# Reshaping a nanobody against endoribonuclease YbeY

Target, YbeY from Chloroflexota: MKTSRRHKGSLLQRRNTAVFIDPDITIIDKLITEEWLCQITDAALNCLGVTDNKSIEIAITDDQKMTDLNLRHLGIDSTTDVLSFSNTHSPNKKNAASEEEEEGMLMSVFIGEVVISNEQAERQADEKGISCMQEIAFLLAHGILHLLGWDHETEDERIEMENLHRKTLCAMLGESSIQIDVNYLA

Starting nanobody, numbered sequentially: EVQLQASGGGLVQAGGSLRLSCAASGRTFNSDPMAWFRQAPGKEREFVTAILELFNFTSYTDSVKGRFTISRDNAKNTVYLEMNSLKPEDTAVYYCATDPQLLRLARYRPEDYEYWGQGTQVTVSS

Predicted complex (target, then binder):
Amino acid sequence: MKTSRRHKGSLLQRRNTAVFIDPDITIIDKLITEEWLCQITDAALNCLGVTDNKSIEIAITDDQKMTDLNLRHLGIDSTTDVLSFSNTHSPNKKNAASEEEEEGMLMSVFIGEVVISNEQAERQADEKGISCMQEIAFLLAHGILHLLGWDHETEDERIEMENLHRKTLCAMLGESSIQIDVNYLA
Amino acid sequence: EVQLQASGGGLVQAGGSLRLSCAASGRTFNSDPMAWFRQAPGKEREFVTAILELFNFTSYTDSVKGRFTISRDNAKNTVYLEMNSLKPEDTAVYYCATDPQLLRLARYRPEDYEYWGQGTQVTVSS
């Protein structure tokens, strides 16, 4: 009997950010592409210390599908701007910077999915006076923080999450993140 | 609870066609993925194809692209796998699977699915 061996080097280059832009929607800002969404997601995950063996899924869709998802999973019959679907309910919810080593076989670990309404993002961007790219990045960073177990139920949690949100946006967008107001109480 | 029943397997000559069915009982939703996996003798169960109706999304493993088509009939609560241009290496037990707890587009591992049907044997002779 012969035991197989795995080549960790080839797996260390696998950051599996999968992006889906719903073909039923029209995105007005042509700079919002699957490639751009992958790039800013990778920047956010790197900033948050998420290892390359973790995978995440991003979907951009419309209000109707957001309503269906919100009703199905949360019992709320309305649209929303972003939904996060965590793969785990680990007590280690804020363990994005985990230094744990995977033994034996390096495997991709799916952490969850962020789903964003393009229609709602466009409305919110217009209301805030920022670009749709900036609003999509804002919502995506928010959703990723929730997937990683961050929350804003207490004042201490809110302040910590707001600070991480600002840092994450800076990694995603650079200087254009300065125009984005991160204030969960407003 | 969801119960799945796969059927439609059989013996077919290379180049032939088969249509597999996976009937679901119990509550399913258009946001729940439905998938086909297969297991050849002496091998691990491997991903073949999946459909997520909410987004009209389908995915296929490379070896079956262009030959296999997944579809769903919501009125019958049934998922189909149309298999064309069959090859001896397609010989396997085919399983259908679903998972009602997570929306996920890229589900390629058996552990990504909670509910499984009994398999149906497909044998392709040369």

All structures and binding effects here are computed rather than measured.

## Gln101 to Gly, Arg107 to Tyr

Problem: In the binder's CDR3, Gln101 grazes target His73, and Arg107 has no steady partner. Is the predicted effect of these swaps on affinity positive, negative, or null?

Solution: Strongly negative. No reliable pose emerges, and such sparse original contacts cannot explain why. The starting design remains the incumbent, our best so far.

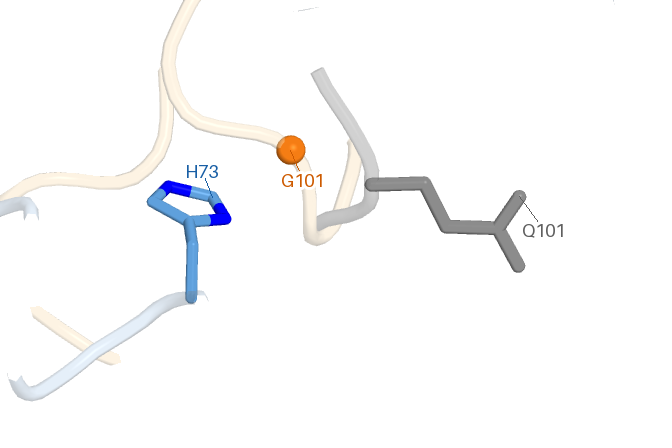
Gln101 to Gly on the incumbent's pose near target His73, with the old side chain gray, the new orange and the target blue. Each close-up shows one of several predicted models, with close polar atoms joined by dashes; the discussion ignores those that don't recur across predictions.

## Phe29 to Ser, Phe57 to Lys, Arg107 to Tyr

Problem: Binder Phe29 (CDR1) rests against target Arg72, binder Phe57 (CDR2) meets target Phe20, and binder Arg107 is unpartnered. After these swaps, how well should the variant bind?

Solution: Probably less well. Its placement is uncertain. Serine cannot cover arginine as a ring can, though any of the swaps could be responsible.

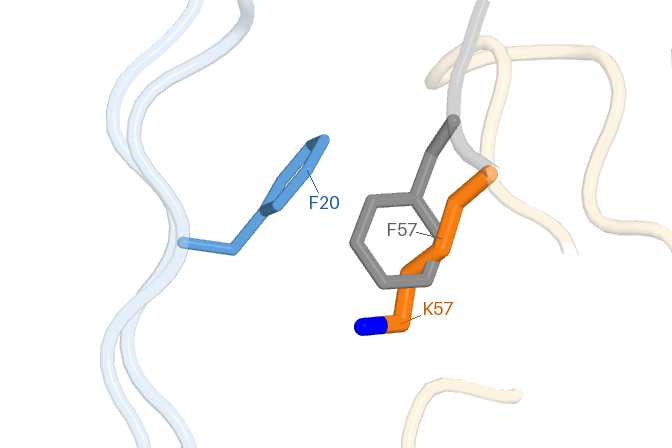
Phe57 to Lys beside target Phe20.

## Phe57 to Val, Leu105 to Asn

Problem: Binder Phe57 and Leu105 (CDR3) both touch target Phe20. The leucine also lies against target Glu57, forming a backbone hydrogen bond. Do these swaps tend to improve or spoil predicted binding?

Solution: They spoil it badly, leaving no dependable pose. Shorter side chains, one of them polar, may leave the target's ring poorly covered.

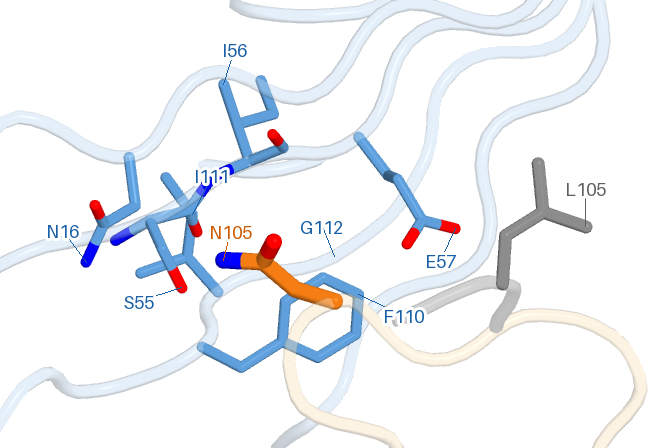
Leu105 to Asn on the incumbent's pose, near target Glu57 and Phe110.

## Asn30 to Val, Arg109 to Asp

Problem: Binder Asn30 (CDR1) brushes target Asp68. Binder Arg109 (CDR3) leans on target Met107 and hydrogen-bonds to the backbone of target Ser108. What outcome for binding would you anticipate?

Solution: A steep predicted decline, with no settled pose. Aspartate lacks arginine's reach and hydrogen-bond donors, which may matter, although valine could contribute too.

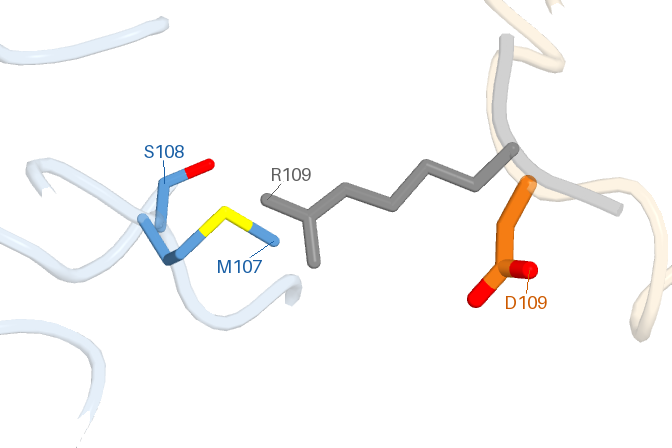
Arg109 to Asp beside target Met107 and Ser108.

## Gln101 to Arg, Glu111 to Ser

Problem: These CDR3 residues of the binder only skim the target, Gln101 at His73 and Glu111 at Met107. Would you expect the swaps to destabilise the complex?

Solution: Yes, it is likely destabilised severely. The variant cannot be placed reliably, and the faint original contacts offer no explanation.

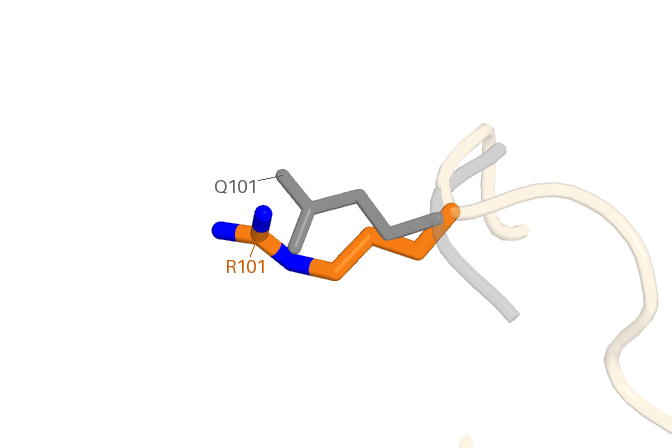
Gln101 to Arg on the incumbent's pose, with no target residue close enough to draw.

## Leu103 to Tyr, Arg104 to Asn, Leu105 to Gln

Problem: Binder Leu103 nestles against target Leu69, Phe85 and Glu113. Beside it in CDR3, Arg104 meets target Phe110, and Leu105 meets target Phe20 and Glu57. Do these swaps improve or worsen modelled binding?

Solution: They worsen it greatly, and no convincing pose remains. Tyrosine may crowd the site, while the amides may give up useful packing against aromatic rings.

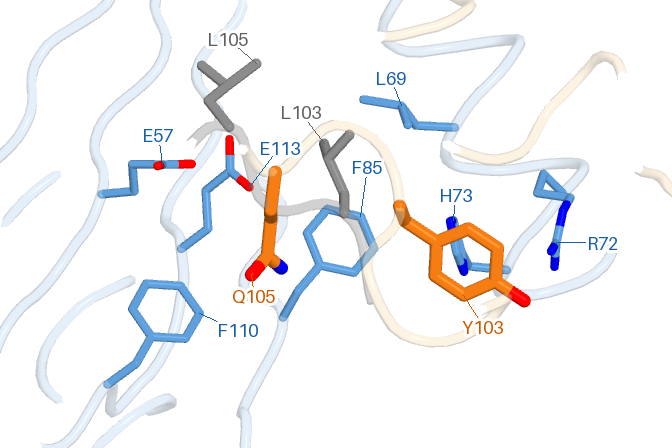
Leu105 to Gln and Leu103 to Tyr on the incumbent's pose, near target Glu57, Leu69 and Phe85.

## Phe55 to Tyr, Leu103 to Phe

Problem: Binder Phe55 (CDR2) sits against target Phe20, Thr61 and Lys65, and binder Leu103 against target Leu69, Phe85 and Glu113. Is the computed effect on affinity positive, negative, or null?

Solution: Strongly negative, with the docking unresolved. Both swaps look conservative but add bulk, so one site or both may have little spare room.

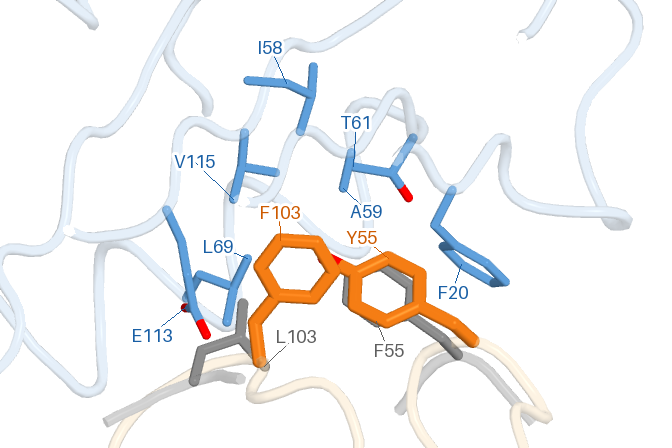
Phe55 to Tyr and Leu103 to Phe near target Phe20, Thr61 and Leu69.

## Phe29 to Leu, Pro100 to Gln

Problem: Target Arg72 touches binder Phe29 and shares a backbone hydrogen bond with binder Pro100 (CDR3). How well should this variant bind?

Solution: Probably far less well. It finds no trustworthy pose. Losing the ring could weaken packing on the arginine, and losing proline could loosen the loop.

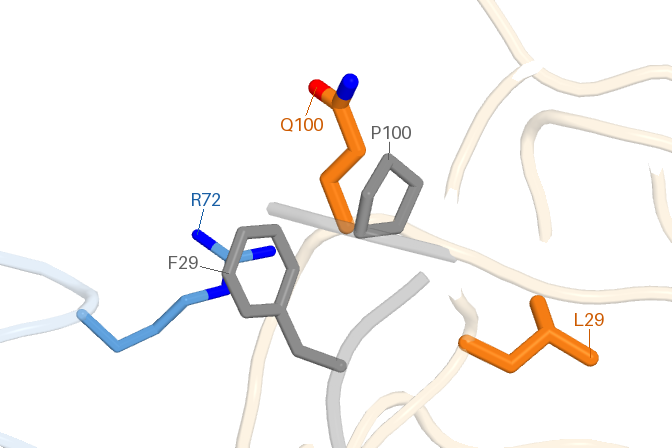
Pro100 to Gln and Phe29 to Leu on the incumbent's pose, beside target Arg72.

## Phe29 to Met, Leu54 to Gly

Problem: Binder Phe29 covers target Arg72, while binder Leu54 (CDR2) lies along Lys65 and Leu69 of the same target helix. Do these swaps tend to improve or spoil predicted binding?

Solution: They spoil it markedly, and the pose becomes uncertain. Glycine removes a hydrophobic side chain, and flexible methionine may be a poor substitute for a flat ring.

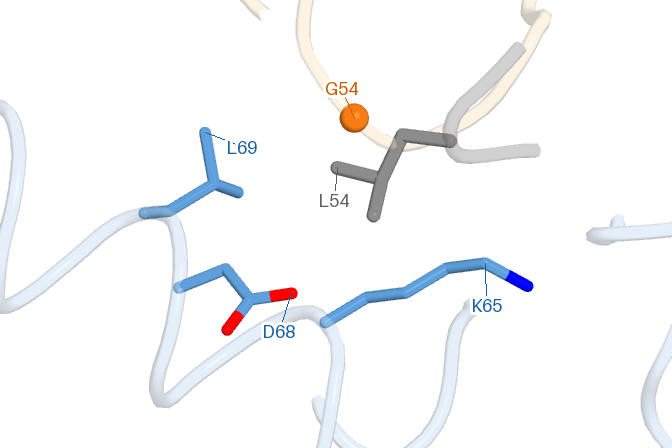
Leu54 to Gly near target Lys65, Asp68 and Leu69.

## Gln101 to Thr, Leu105 to Tyr, Ala106 to Ser

Problem: Binder Gln101 grazes target His73. Binder Leu105 contacts target Phe20 and Glu57, and both it and binder Ala106 form backbone hydrogen bonds with that glutamate. What would you anticipate for binding?

Solution: A large predicted decline, without a credible pose. Smaller, polar and now bulkier replacements for Leu105 have all fared poorly, suggesting a leucine-shaped site, though none is tested alone.

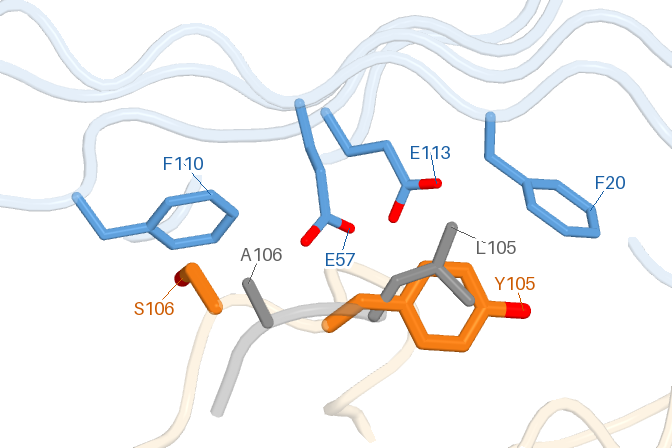
Leu105 to Tyr and Ala106 to Ser on the incumbent's pose, near target Phe20 and Glu57.

## Phe57 to Lys, Arg104 to Lys

Problem: Each binder residue meets a target ring, Phe57 at Phe20 and Arg104 at Phe110. Would you expect these swaps to destabilise the complex?

Solution: No, it is likely stabilised, and this variant becomes the incumbent. The pose shifts. Binder Lys57 still touches target Phe20, plausibly through its hydrocarbon stem. Binder Lys104 forms a backbone hydrogen bond with target Glu113, and binder Arg107 takes over target Phe110. This rearrangement may explain the gain, but neither swap can claim it alone.

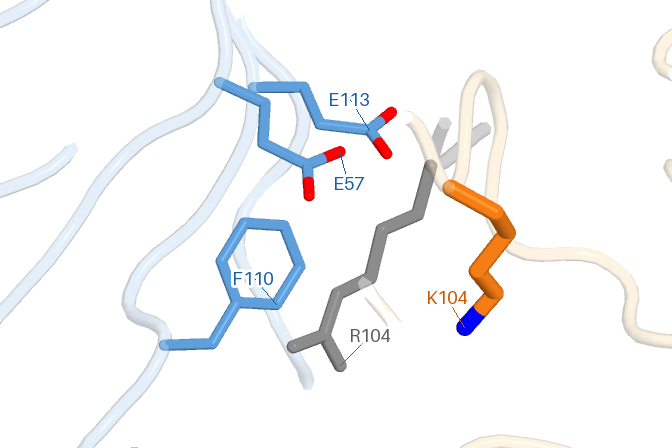
Arg104 to Lys near target Glu57, Phe110 and Glu113.

## Leu102 to Tyr, Leu103 to Tyr, Arg107 to Trp

Problem: In the incumbent, Leu102 contacts target Phe85 and Glu113, Leu103 has packing and a backbone hydrogen bond with target Glu113, and Arg107 touches target Glu57 and Phe110. Do these swaps improve or worsen modelled binding?

Solution: They worsen it sharply, leaving no reliable pose. Large rings may not fit, and tryptophan removes a positive charge beside the target's Glu57.

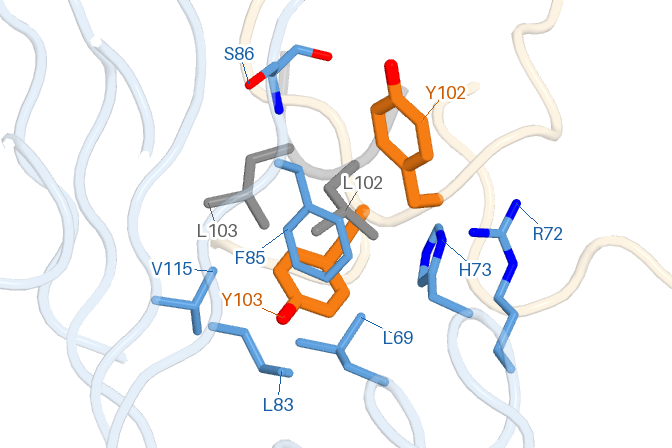
Leu102 to Tyr and Leu103 to Tyr on the incumbent's pose, near target Leu69, His73 and Phe85.

## Lys57 to Tyr, Gln101 to Gly, Lys104 to Arg

Problem: Binder Lys57 touches target Phe20, binder Gln101 now skims target Thr88, and binder Lys104 has its backbone bond with target Glu113. Is the predicted effect on affinity positive, negative, or null?

Solution: Negative. On the target, the new tyrosine meets Arg5 and Phe20, the glycine grazes Arg72, and the arginine meets Phe110. But the pose shifts, and binder Leu54, Leu103 and Leu105 lose their packing on target Lys65, Glu113 and Glu57 respectively. Those losses plausibly outweigh the gains.

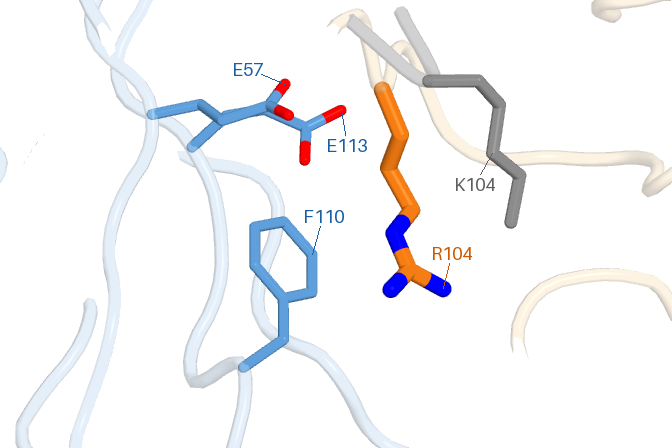
Lys104 to Arg near target Glu57, Phe110 and Glu113.

## Phe29 to Tyr, Arg107 to Lys

Problem: Binder Phe29 rests on target Arg72, and binder Arg107 on target Glu57 and Phe110. After these swaps, how well should the variant bind?

Solution: Probably much less well, with no clear pose. Ring and charge both survive, so finer features may matter, such as the added hydroxyl or the loss of arginine's flat guanidinium group.

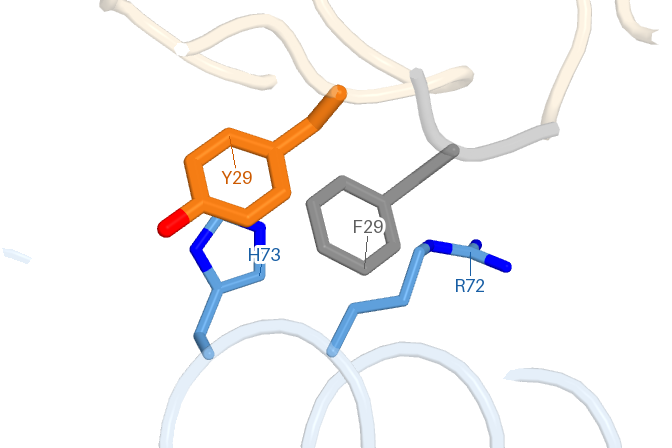
Phe29 to Tyr beside target Arg72 and His73.

## Phe29 to Leu, Asp32 to Tyr

Problem: The binder's CDR1 holds target Arg72 through packing from Phe29 and a salt bridge from Asp32. Do these swaps tend to improve or spoil predicted binding?

Solution: They tend to spoil it. Neither new residue keeps a steady target contact, so the cost probably comes from releasing that arginine.

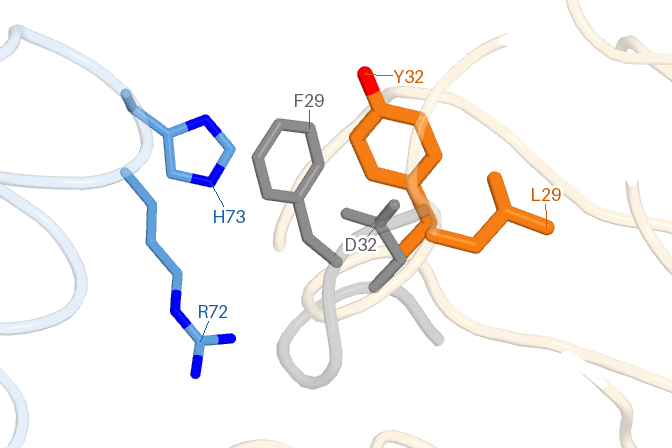
Asp32 to Tyr and Phe29 to Leu near target Arg72 and His73.

## Gln101 to Gly, Lys104 to Arg, Tyr113 to Phe

Problem: Binder Gln101 skims target Thr88, binder Lys104 has a backbone bond with target Glu113, and the binder's own Tyr113 (CDR3) has no steady partner. What would you anticipate for binding?

Solution: A predicted improvement, giving a new incumbent. Binder Arg104 keeps the backbone bond and adds packing on target Phe110, a plausible benefit. Binder Gly101 brushes target His73 and Phe85, while binder Phe113 remains unpartnered. The same glycine and arginine fared worse alongside Lys57 to Tyr, so context appears to matter.

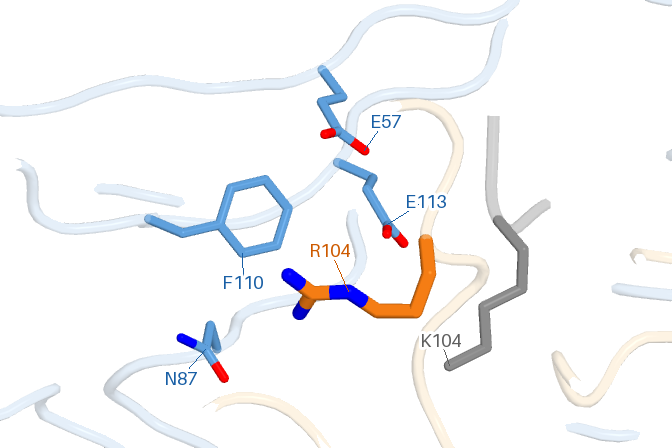
Lys104 to Arg near target Glu57, Asn87, Phe110 and Glu113.

## What YbeY wants from a binder

The best design overall carries Phe57 to Lys, Gln101 to Gly and Tyr113 to Phe, with Arg104 restored. It is predicted to bind far better than the start, though its modelled interface is only moderately certain.

Final sequence: EVQLQASGGGLVQAGGSLRLSCAASGRTFNSDPMAWFRQAPGKEREFVTAILELFNKTSYTDSVKGRFTISRDNAKNTVYLEMNSLKPEDTAVYYCATDPGLLRLARYRPEDFEYWGQGTQVTVSS

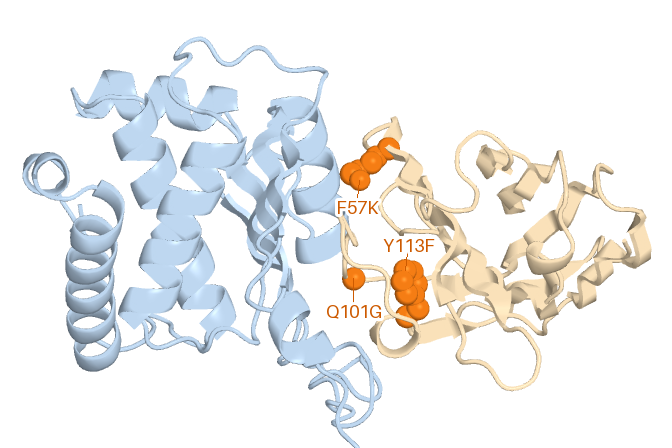
The final complex, target pale blue and binder pale orange, with side chains that differ from the start as orange spheres.

The predictions favor a CDR3 with leucines at 102, 103 and 105, packed against target strand residues including Phe20, Phe85 and Glu113. Backbone hydrogen bonds link binder residues 103 and 104 to target Glu113, and 105 through 107 to target Glu57. Arginines suit binder positions 104 and 107, beside target Phe110, and 109, which bonds to the backbone of target Ser108.

In CDR2, they favor hydrophobic Leu54 against the target helix and Phe55 against target Phe20, with lysine alongside at 57. In CDR1, Phe29 covers target Arg72, which in the final model hydrogen-bonds to binder Ser31 instead of forming the earlier salt bridge.

Although the swaps are never tested singly, the predictions argue against aromatic or polar replacements for the CDR3 leucines, against stripping the packing from Phe29 or Leu54, and against replacing binder Arg107 or Arg109.